The starting design is a 73-residue minibinder against metallopeptidase toxin 4 from Paenibacillus, shown as a sequence that may be one domain of the protein.

Target: MQNSLLRHWRVKRLKLRIWNRRLQESLREIAAEFGPSIACSVHVRWGPFFGGSMTVGRRLRRAKIMIQLPYDGYLTANERQVLSRYSLKKTMLPYFILYHEAAHLLEIMPYIGSADLHGLKRHVAAHRRLAAEAASSPSPAYRDLAFEEEADRYAYRMIVKNRRQAG

Starting design: MSLSRRRRRNRLYKGSPAQEYYEDIGEDFERTLLRDMRTGRISTVEEQKAFIRAVAARYGLEPAYAGLLRELD

Predicted complex (target, then binder):
Amino acid sequence: MQNSLLRHWRVKRLKLRIWNRRLQESLREIAAEFGPSIACSVHVRWGPFFGGSMTVGRRLRRAKIMIQLPYDGYLTANERQVLSRYSLKKTMLPYFILYHEAAHLLEIMPYIGSADLHGLKRHVAAHRRLAAEAASSPSPAYRDLAFEEEADRYAYRMIVKNRRQAG
Amino acid sequence: MSLSRRRRRNRLYKGSPAQEYYEDIGEDFERTLLRDMRTGRISTVEEQKAFIRAVAARYGLEPAYAGLLRELD
């Protein structure tokens, strides 16, 4: 009872499952860095552009990294800049995004380790305020914010480390 | 406001405003397409393409969806 209408979307879903598996494996390799008190997972979705985000539950026990992949690999100027700056192949962008978001989780580990929810809330609110200001202004650009630059540098170091292993 | 958007407001979300916006678009696209295919509101390739074009036009994202439309040809 399959019709050809759904075949296209089954192929898309298979591709997402492959990426989800690859990214989960990479996340597992660094899971010890988050400590035993928080479990981090990764979920991959289709969307218009490459992108990522990270959420933490209020009990500070679970974190989720969401990675968005474009339907046909569409690259914005932002992705082209990352590829050029770090000499990366396009196929490395999902890993770069994973490690970028993992860096944000690592940045907040002091709040998690001390169970400081109010401190974490203030930290996140301050970063969201800076991000909103950058989005409404050409300077500083969002990627040039210090916490974004640090996350990009971490992601690059992890890519270089894993490039040796994949090699 | 989608359910996913309310959940992000109730969790500690760390992502750019642009990424948050694109996550909402992607979620609304996937949820609506799957629902309409399941209920038969979208039942042909032409109806799928029309839905995709409408989403792209609504958000000004035609370049991001162009390849998807070609794949359905």
């Amino acid at each position: 009872m399959q019709n050809s209408l759904l075949r296209h979307w089954r192929v898309k879903r298979l591709k997402l499952r492959i990426w989800n598996r690859r990214l989960q494996e990479s996340l597992r390799e660094i899971a010890a860095e988050f400590g035993p008190s928080i479990a981090c997972s990764v979920h991959v979705r289709w969307g218009p552009f490459f992108g990522g985000s990270m959420t933490v539950g209020r009990r500070l026990r679970r974190a989720k990294i969401m990675i968005q992949l474009p339907y046909d690999g569409y690259l914005t100027a932002n992705e082209r800049q990352v590829l050029s700056r770090y000499s990366l192949k396009k196929t490395m962008l999902p890993y770069f995004i994973l490690y970028h978001e993992a860096a944000h989780l690592l940045e907040i580990m002091p709040y998690i380790g001390s169970a400081d929810l109010h401190g974490l809330k203030r930290h996140v609110a301050a970063h969201r305020r800076l991000a909103a200001e950058a989005a409404s202004s050409p300077s500083p650009a969002y990627r040039d914010l210090a916490f974004e630059e640090e996350a990009d540098r971490y992601a690059y170091r992890m890519i270089v480390k894993n490039r040796r292993q994949a090699g | 406001m989608s359910l996913s958007r309310r959940r992000r407001r109730n969790r500690l979300y760390k992502g750019s405003p642009a990424q948050e916006y694109y996550e909402d678009i992607g979620e609304d696209f996937e949820r609506t397409l799957l629902r309409d295919m399941r209920t038969g509101r979208i039942s042909t390739v032409e109806e799928q393409k029309a839905f995709i074009r409408a989403v792209a036009a609504r958000y000004g994202l035609e370049p991001a969806y162009a390849g998807l439309l070609r794949e359905l040809d």

A short binder strand pairs with the target's strand at M54 and V56, while the binder's helices cover target P48, F49, Y71 and the helix bearing W9. All structures and binding effects here are computed from a model's assessment of the interface, not measured. Each mutant is built on and compared with the incumbent, the best design so far. Edits always name binder residues.

Binder E23 hydrogen-bonds to target S53 and touches M66, L33 rests on W9, E71 forms a salt bridge with K12, and L72 meets H8. Should E23R, L33R, E71K and L72K together count as a gain of binding? No, a large loss is predicted. The model finds no reliable placement. Adding positive charge against an already basic target may be responsible.

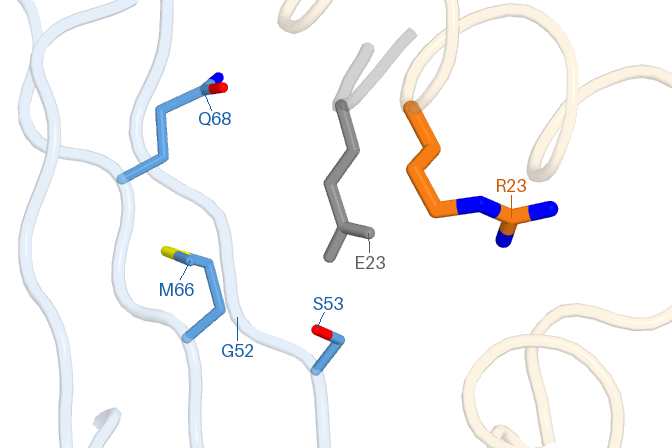
E23R near target G52, S53, M66 and Q68, with the old side chain gray, the new one orange and target residues blue. In every panel, a dashed line is a polar contact in that particular model; the text counts only contacts that most of the models share.

Binder E23 bonds to target S53, Y65 lies against P48 and Y71, and L68 sits among W9, K12 and Y71. What do E23Q, Y65W and L68Y mean for target engagement? Probably much weaker engagement. The binder's position becomes uncertain, perhaps because larger rings crowd the helical contact.

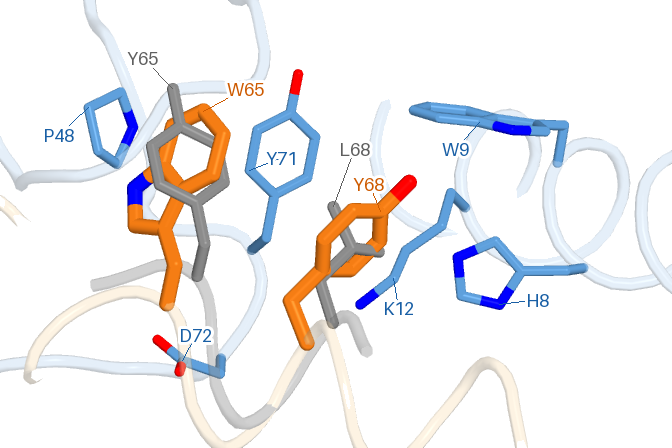
L68Y and Y65W near target W9, K12, P48 and Y71.

Binder K14 pairs its backbone with target M54, touches M54 and H104, and hydrogen-bonds to H127. With K14I, would the complex be more or less stable? Far more stable, by prediction. I14 keeps the pairing and packs against target M54 and V124, although binder Q48 loses its bond to W9. A branched hydrophobic residue probably suits both the strand and this nonpolar spot better than lysine. This mutant becomes the incumbent.

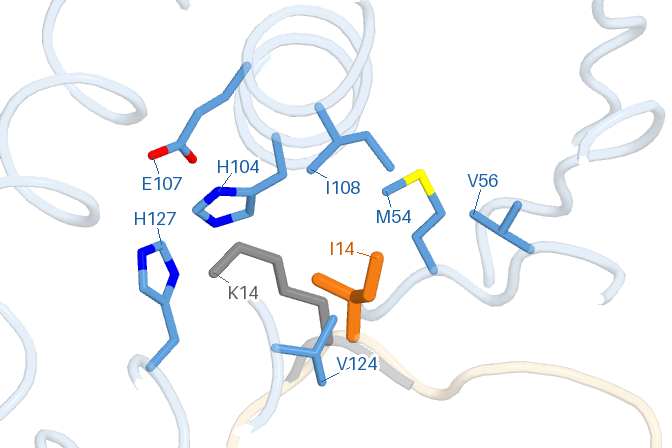
K14I near target M54, H104, V124 and H127.

Binder R11 bonds to target T55, L12 touches L120 and K121, E23 bonds to S53, and L68 meets W9, K12 and Y71. Do R11D, L12W, E23H and L68I weaken the interaction? Yes, sharply in the model. W12 reaches additional target residues, including L60 and V124, but the T55 and S53 bonds, the packing on K12 and binder E20's salt bridge to R128 disappear. Those losses may outweigh the extra packing.

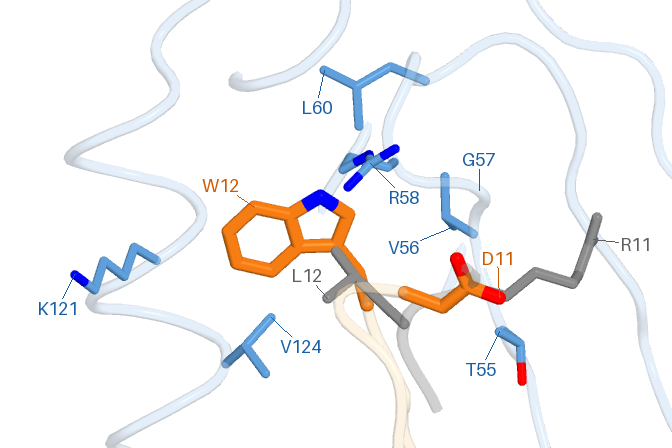
L12W and R11D near target T55, V56, L60 and V124.

Binder G67 makes a backbone hydrogen bond to target D72, L68 contacts W9, K12 and Y71, and D73 has no lasting partner. Does combining G67S, L68F and D73Y gain binding? No, it is predicted to lose a great deal. The binder moves, S67 and F68 lose steady contact, and Y73 lands on target R128. Added bulk may prevent the last helix from seating.

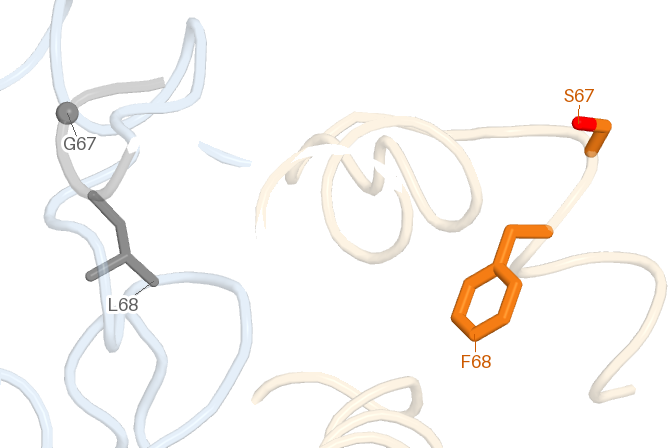
L68F and G67S, with the old binder overlaid on the new pose and no target residue near enough to draw.

Binder Y13 rests on target S53, E27 lies against R45, and A66 grazes D72. How should Y13D, E27I and A66L affect engagement? It probably becomes much weaker. No dependable pose emerges to explain why, though aspartate generally suits strands poorly.

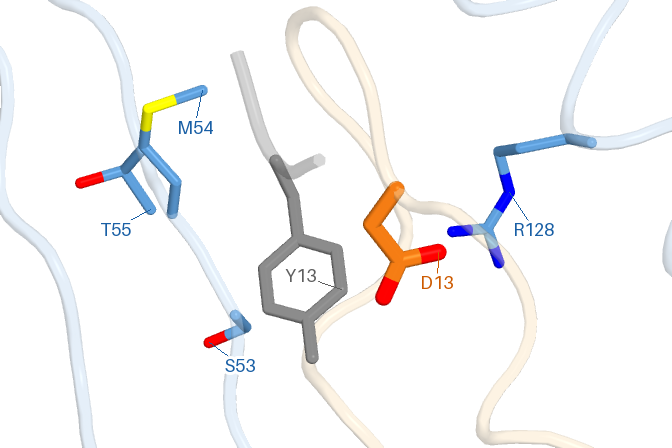
Y13D, overlaid on the earlier pose, near target S53, M54, T55 and R128.

Binder L12 pairs with the target's V56 backbone and packs against L120 and K121. Would L12A make the complex more or less stable? Much less stable, the model predicts. The binder shifts, A12 pairs with target R58 instead, and binder R11 leaves T55 and V56. Leucine's side chain apparently helps hold the strand in register.

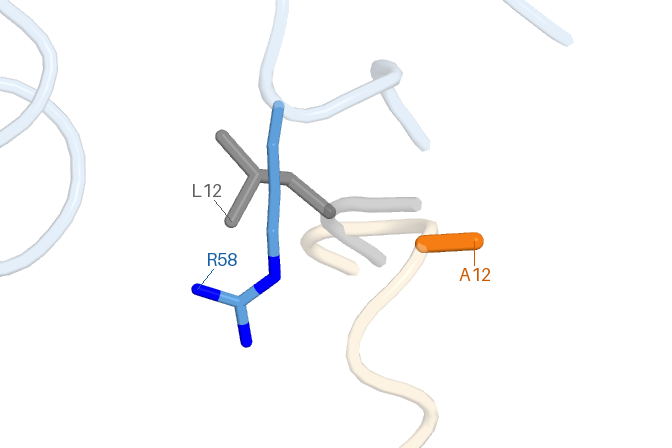
L12A near target R58, with the old binder overlaid on the new pose.

Binder N10 brushes target G57 and R58, Y13 touches S53, S16 meets Y142, and E71 contacts H8 and forms the K12 salt bridge. Is the interaction weakened by N10D, Y13F, S16L and E71V? Yes, the predicted drop is large. F13 adds target T55, but L16 trades Y142 for F147 and E148, V71 cannot form the salt bridge, and I14 leaves V124. Any of these losses could contribute.

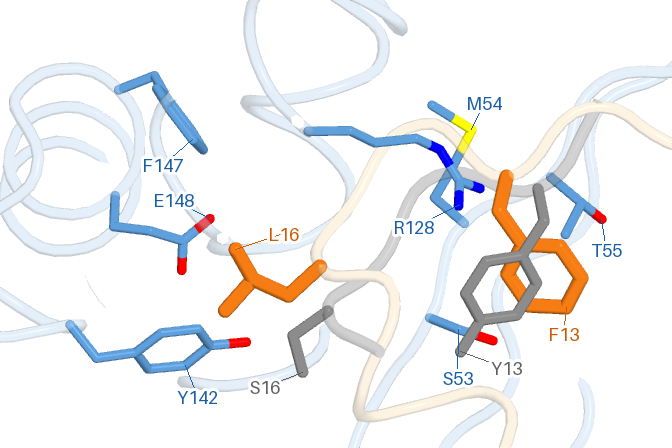
Y13F and S16L near target S53, T55, Y142, F147 and E148.

Binder L12 touches target L120 and K121, G26 skims W46, G47 and Y71, S43 grazes Q2, and L72 meets H8. Do L12I, G26A, S43A and L72F make a gain-of-binding mutant? Yes, it is predicted to gain binding. I12 keeps its backbone pairing and packs on target L117 and L120, while F72 spans L5, H8 and W9. Both alanines make only light contact. Better hydrophobic fit is plausible, but no edit is isolated. All four pass into the new incumbent.

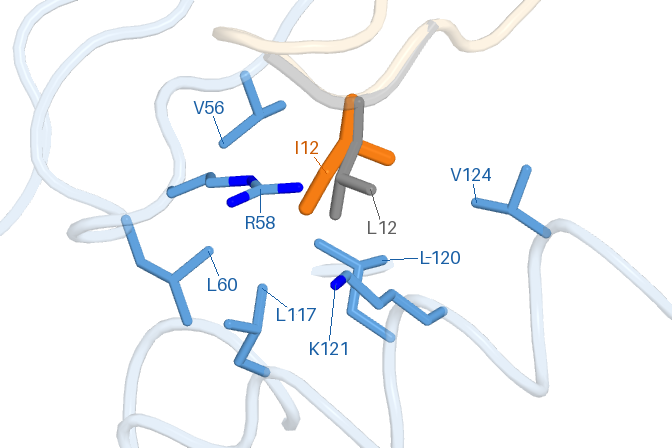
L12I near target V56, L117, L120 and K121.

Binder L61 covers target P48 and F49. What follows for engagement from L61T? Probably weaker engagement. T61 keeps F49 but loses P48, suggesting that a shorter, more polar side chain covers this hydrophobic loop less well.

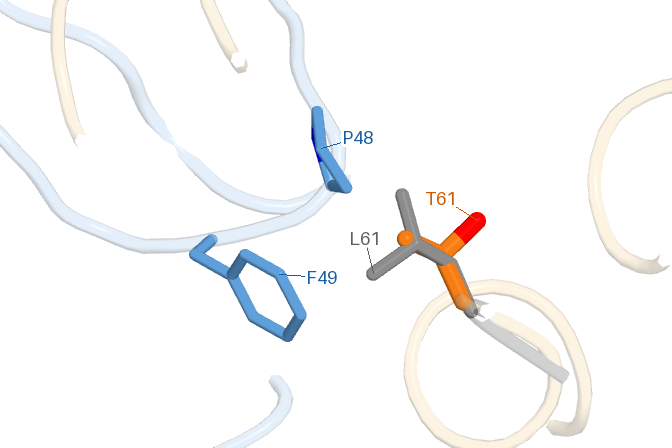
L61T beside target P48 and F49.

Binder I12 packs on target L117 and L120, S16 touches Y142, and R38 has no consistent contact. Would I12H, S16D and R38L leave the complex more or less stable? Less stable, by prediction. D16 gains a backbone bond to target Y142 and L38 brushes Q2, but H12 gives up L117 while touching V56 and K121. A polar ring may be a poorer match for the target's leucines.

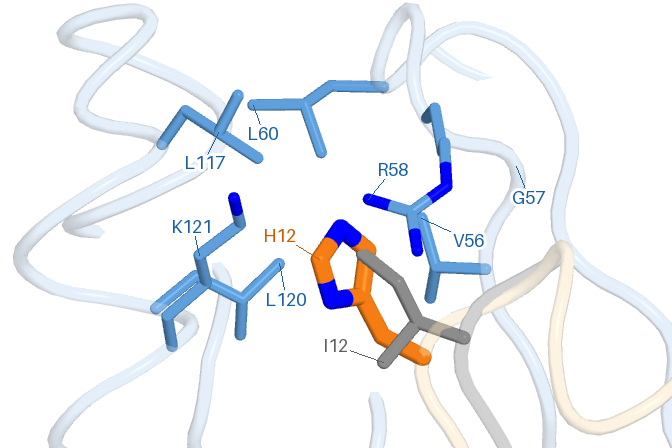
I12H near target V56, L117, L120 and K121.

Binder S16 meets target Y142, E20 forms a salt bridge with R128, and A64 sits against P48 and F49. Do S16T, E20W and A64V weaken the interaction? Yes, greatly, according to the model. V64 adds target Y74, but T16 loses its contact and W20 merely lies against R128. Binder I12 and I14 also leave L117 and V124, so the strand may be less well seated.

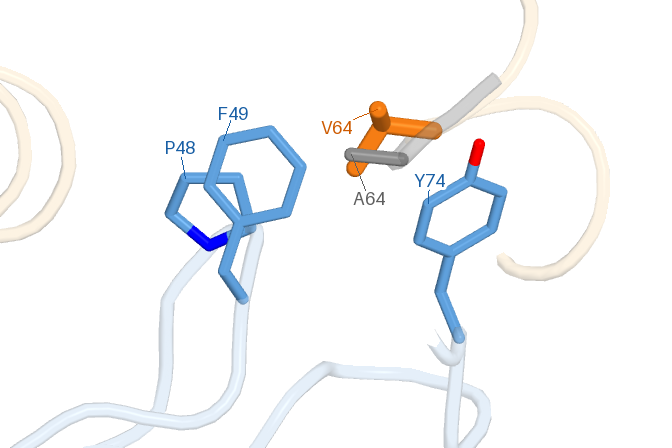
A64V near target P48, F49 and Y74.

Binder R11 hydrogen-bonds to target T55 and lies along T55, V56 and G57. Should R11M be considered a gain-of-binding edit? No, predicted binding is about the same. M11 still touches T55 and G57 without those bonds, which suggests they contribute little overall. The incumbent keeps its arginine.

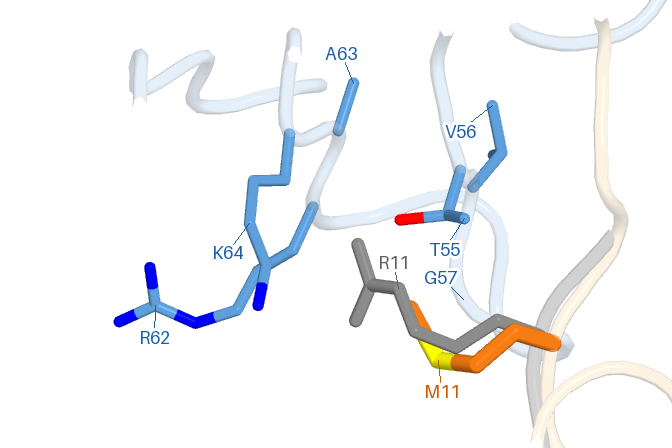
R11M near target T55, V56, G57 and R62.

Binder A18 has no steady partner, M37 packs on target L5, L6 and W9, and V45 skims M1 and L5. What would A18R, M37L and V45P do to engagement? Probably strengthen it. R18 remains free, L37 keeps L5 and L6, and P45 packs on M1. The backbones of binder L37, I42 and A43 now bond to target Q2. A closer fit around the start of the target chain may explain the gain, though the edits' shares are unknown. This mutant takes over as incumbent.

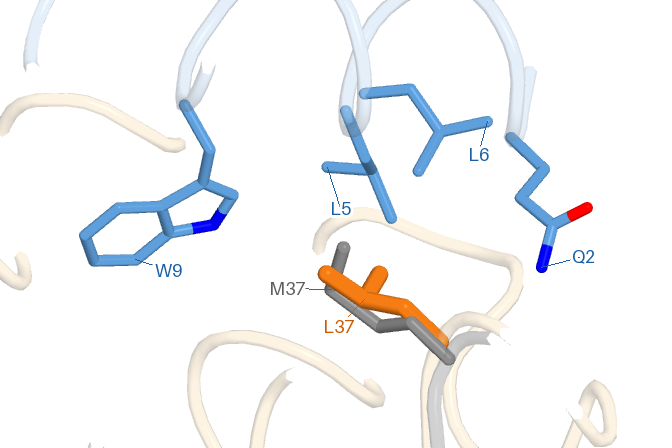
M37L near target Q2, L5, L6 and W9.

Binder L68 nestles among target W9, K12 and Y71. With L68Y alone, is the complex more or less stable? Far less stable in the model. Y68 retains W9 and Y71 but loses K12, binder I42 and A43 release Q2, and Q48 loses its bond to W9. The site seems tailored to leucine's shape, consistent with the earlier mutants carrying tyrosine, phenylalanine or isoleucine here.

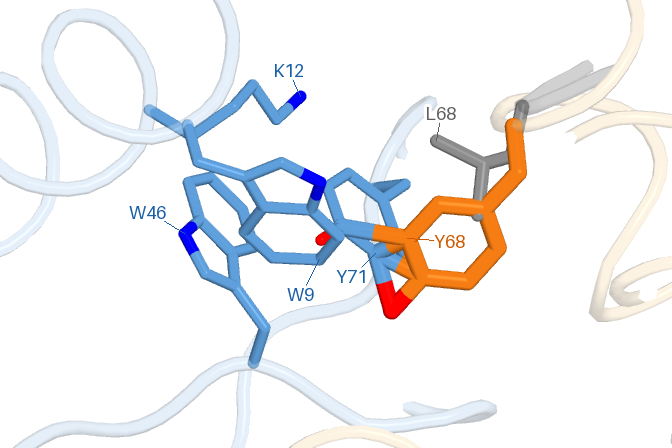
L68Y near target W9, K12, W46 and Y71.

Binder P17 touches target R128, Y65 packs on P48 and Y71, and E71 bonds to H8 and K12. Do P17L, Y65R and E71W weaken the interaction? Yes, severe weakening is predicted. L17 stays on target R128, but the binder reorients, putting R65 on A135 and W71 on F96 and I97. Losing the aromatic packing and salt bridge probably frees the last helix from its site.

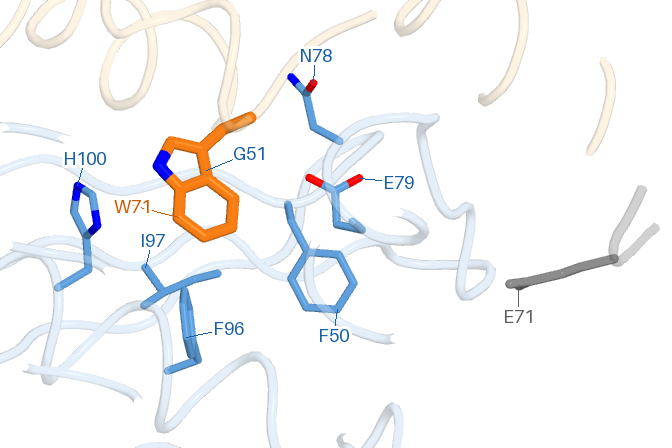
E71W near target F96, I97 and H100, with the old binder overlaid on the new pose.

Binder T44, in a loop, touches target M1. Does T44V gain binding? No, the model predicts a large loss and cannot place the binder with confidence. That contact alone does not explain it. Threonine's hydroxyl may cap the following helix, something the similarly shaped valine cannot do.

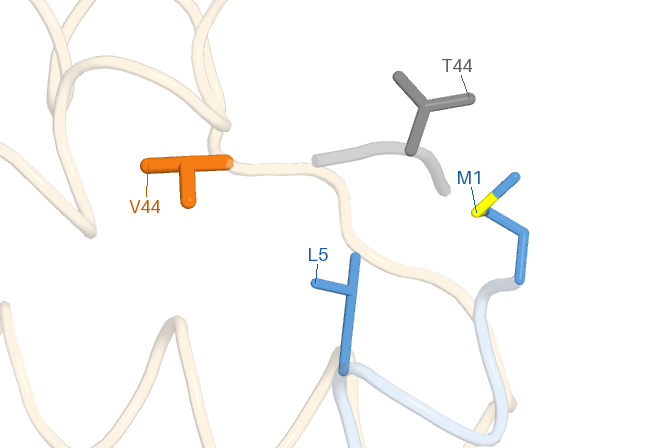
T44V, overlaid on the earlier pose, near target M1 and L5.

Binder E23 bonds to target S53, E27 lies against R45, and A43 makes a backbone bond with Q2. How would E23S, E27Y and A43Q change engagement? It would probably be much weaker. Q43 keeps its bond, but S23 switches to target R45, which Y27 only brushes. Removing acidic side chains beside this arginine may be the cost.

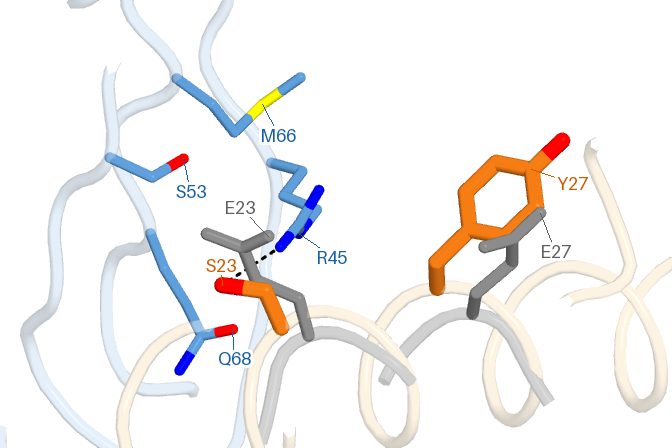
E23S and E27Y near target R45, S53, M66 and Q68.

The best design overall is the incumbent carrying L12I, K14I, A18R, G26A, M37L, S43A, V45P and L72F. It is predicted to bind far better than the start, with a confidently modelled interface.

Final design: MSLSRRRRRNRIYIGSPRQEYYEDIAEDFERTLLRDLRTGRIATPEEQKAFIRAVAARYGLEPAYAGLLREFD

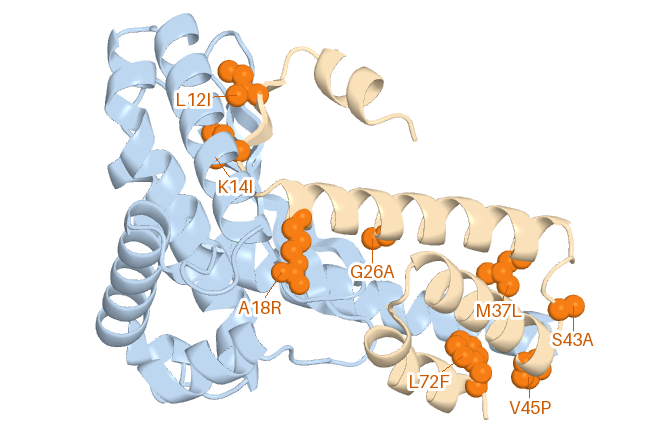
The whole final complex, with the target pale blue, the binder pale orange and side chains that differ from the start as orange spheres.

Against this target, the predictions favor a strand paired with target M54 and V56 and anchored by aliphatic side chains: isoleucine at binder position 14 against M54 and V124, and isoleucine or leucine at 12 against L120. Position 11 tolerates methionine. On the helices, they favor binder L61 over target P48 and F49, and L68 among W9, K12 and Y71, with threonine kept at loop position 44.

Less certainly, since these were only changed in groups, they favor binder F72, L37 and P45 along the start of the target chain, Y65 on P48 and Y71, and glutamates at 20, 23, 27 and 71 facing target R128, S53, R45 and K12. The changes to avoid are shrinking position 12 or 61, putting a ring at 68, removing the hydroxyl at 44, and probably giving up those acidic contacts.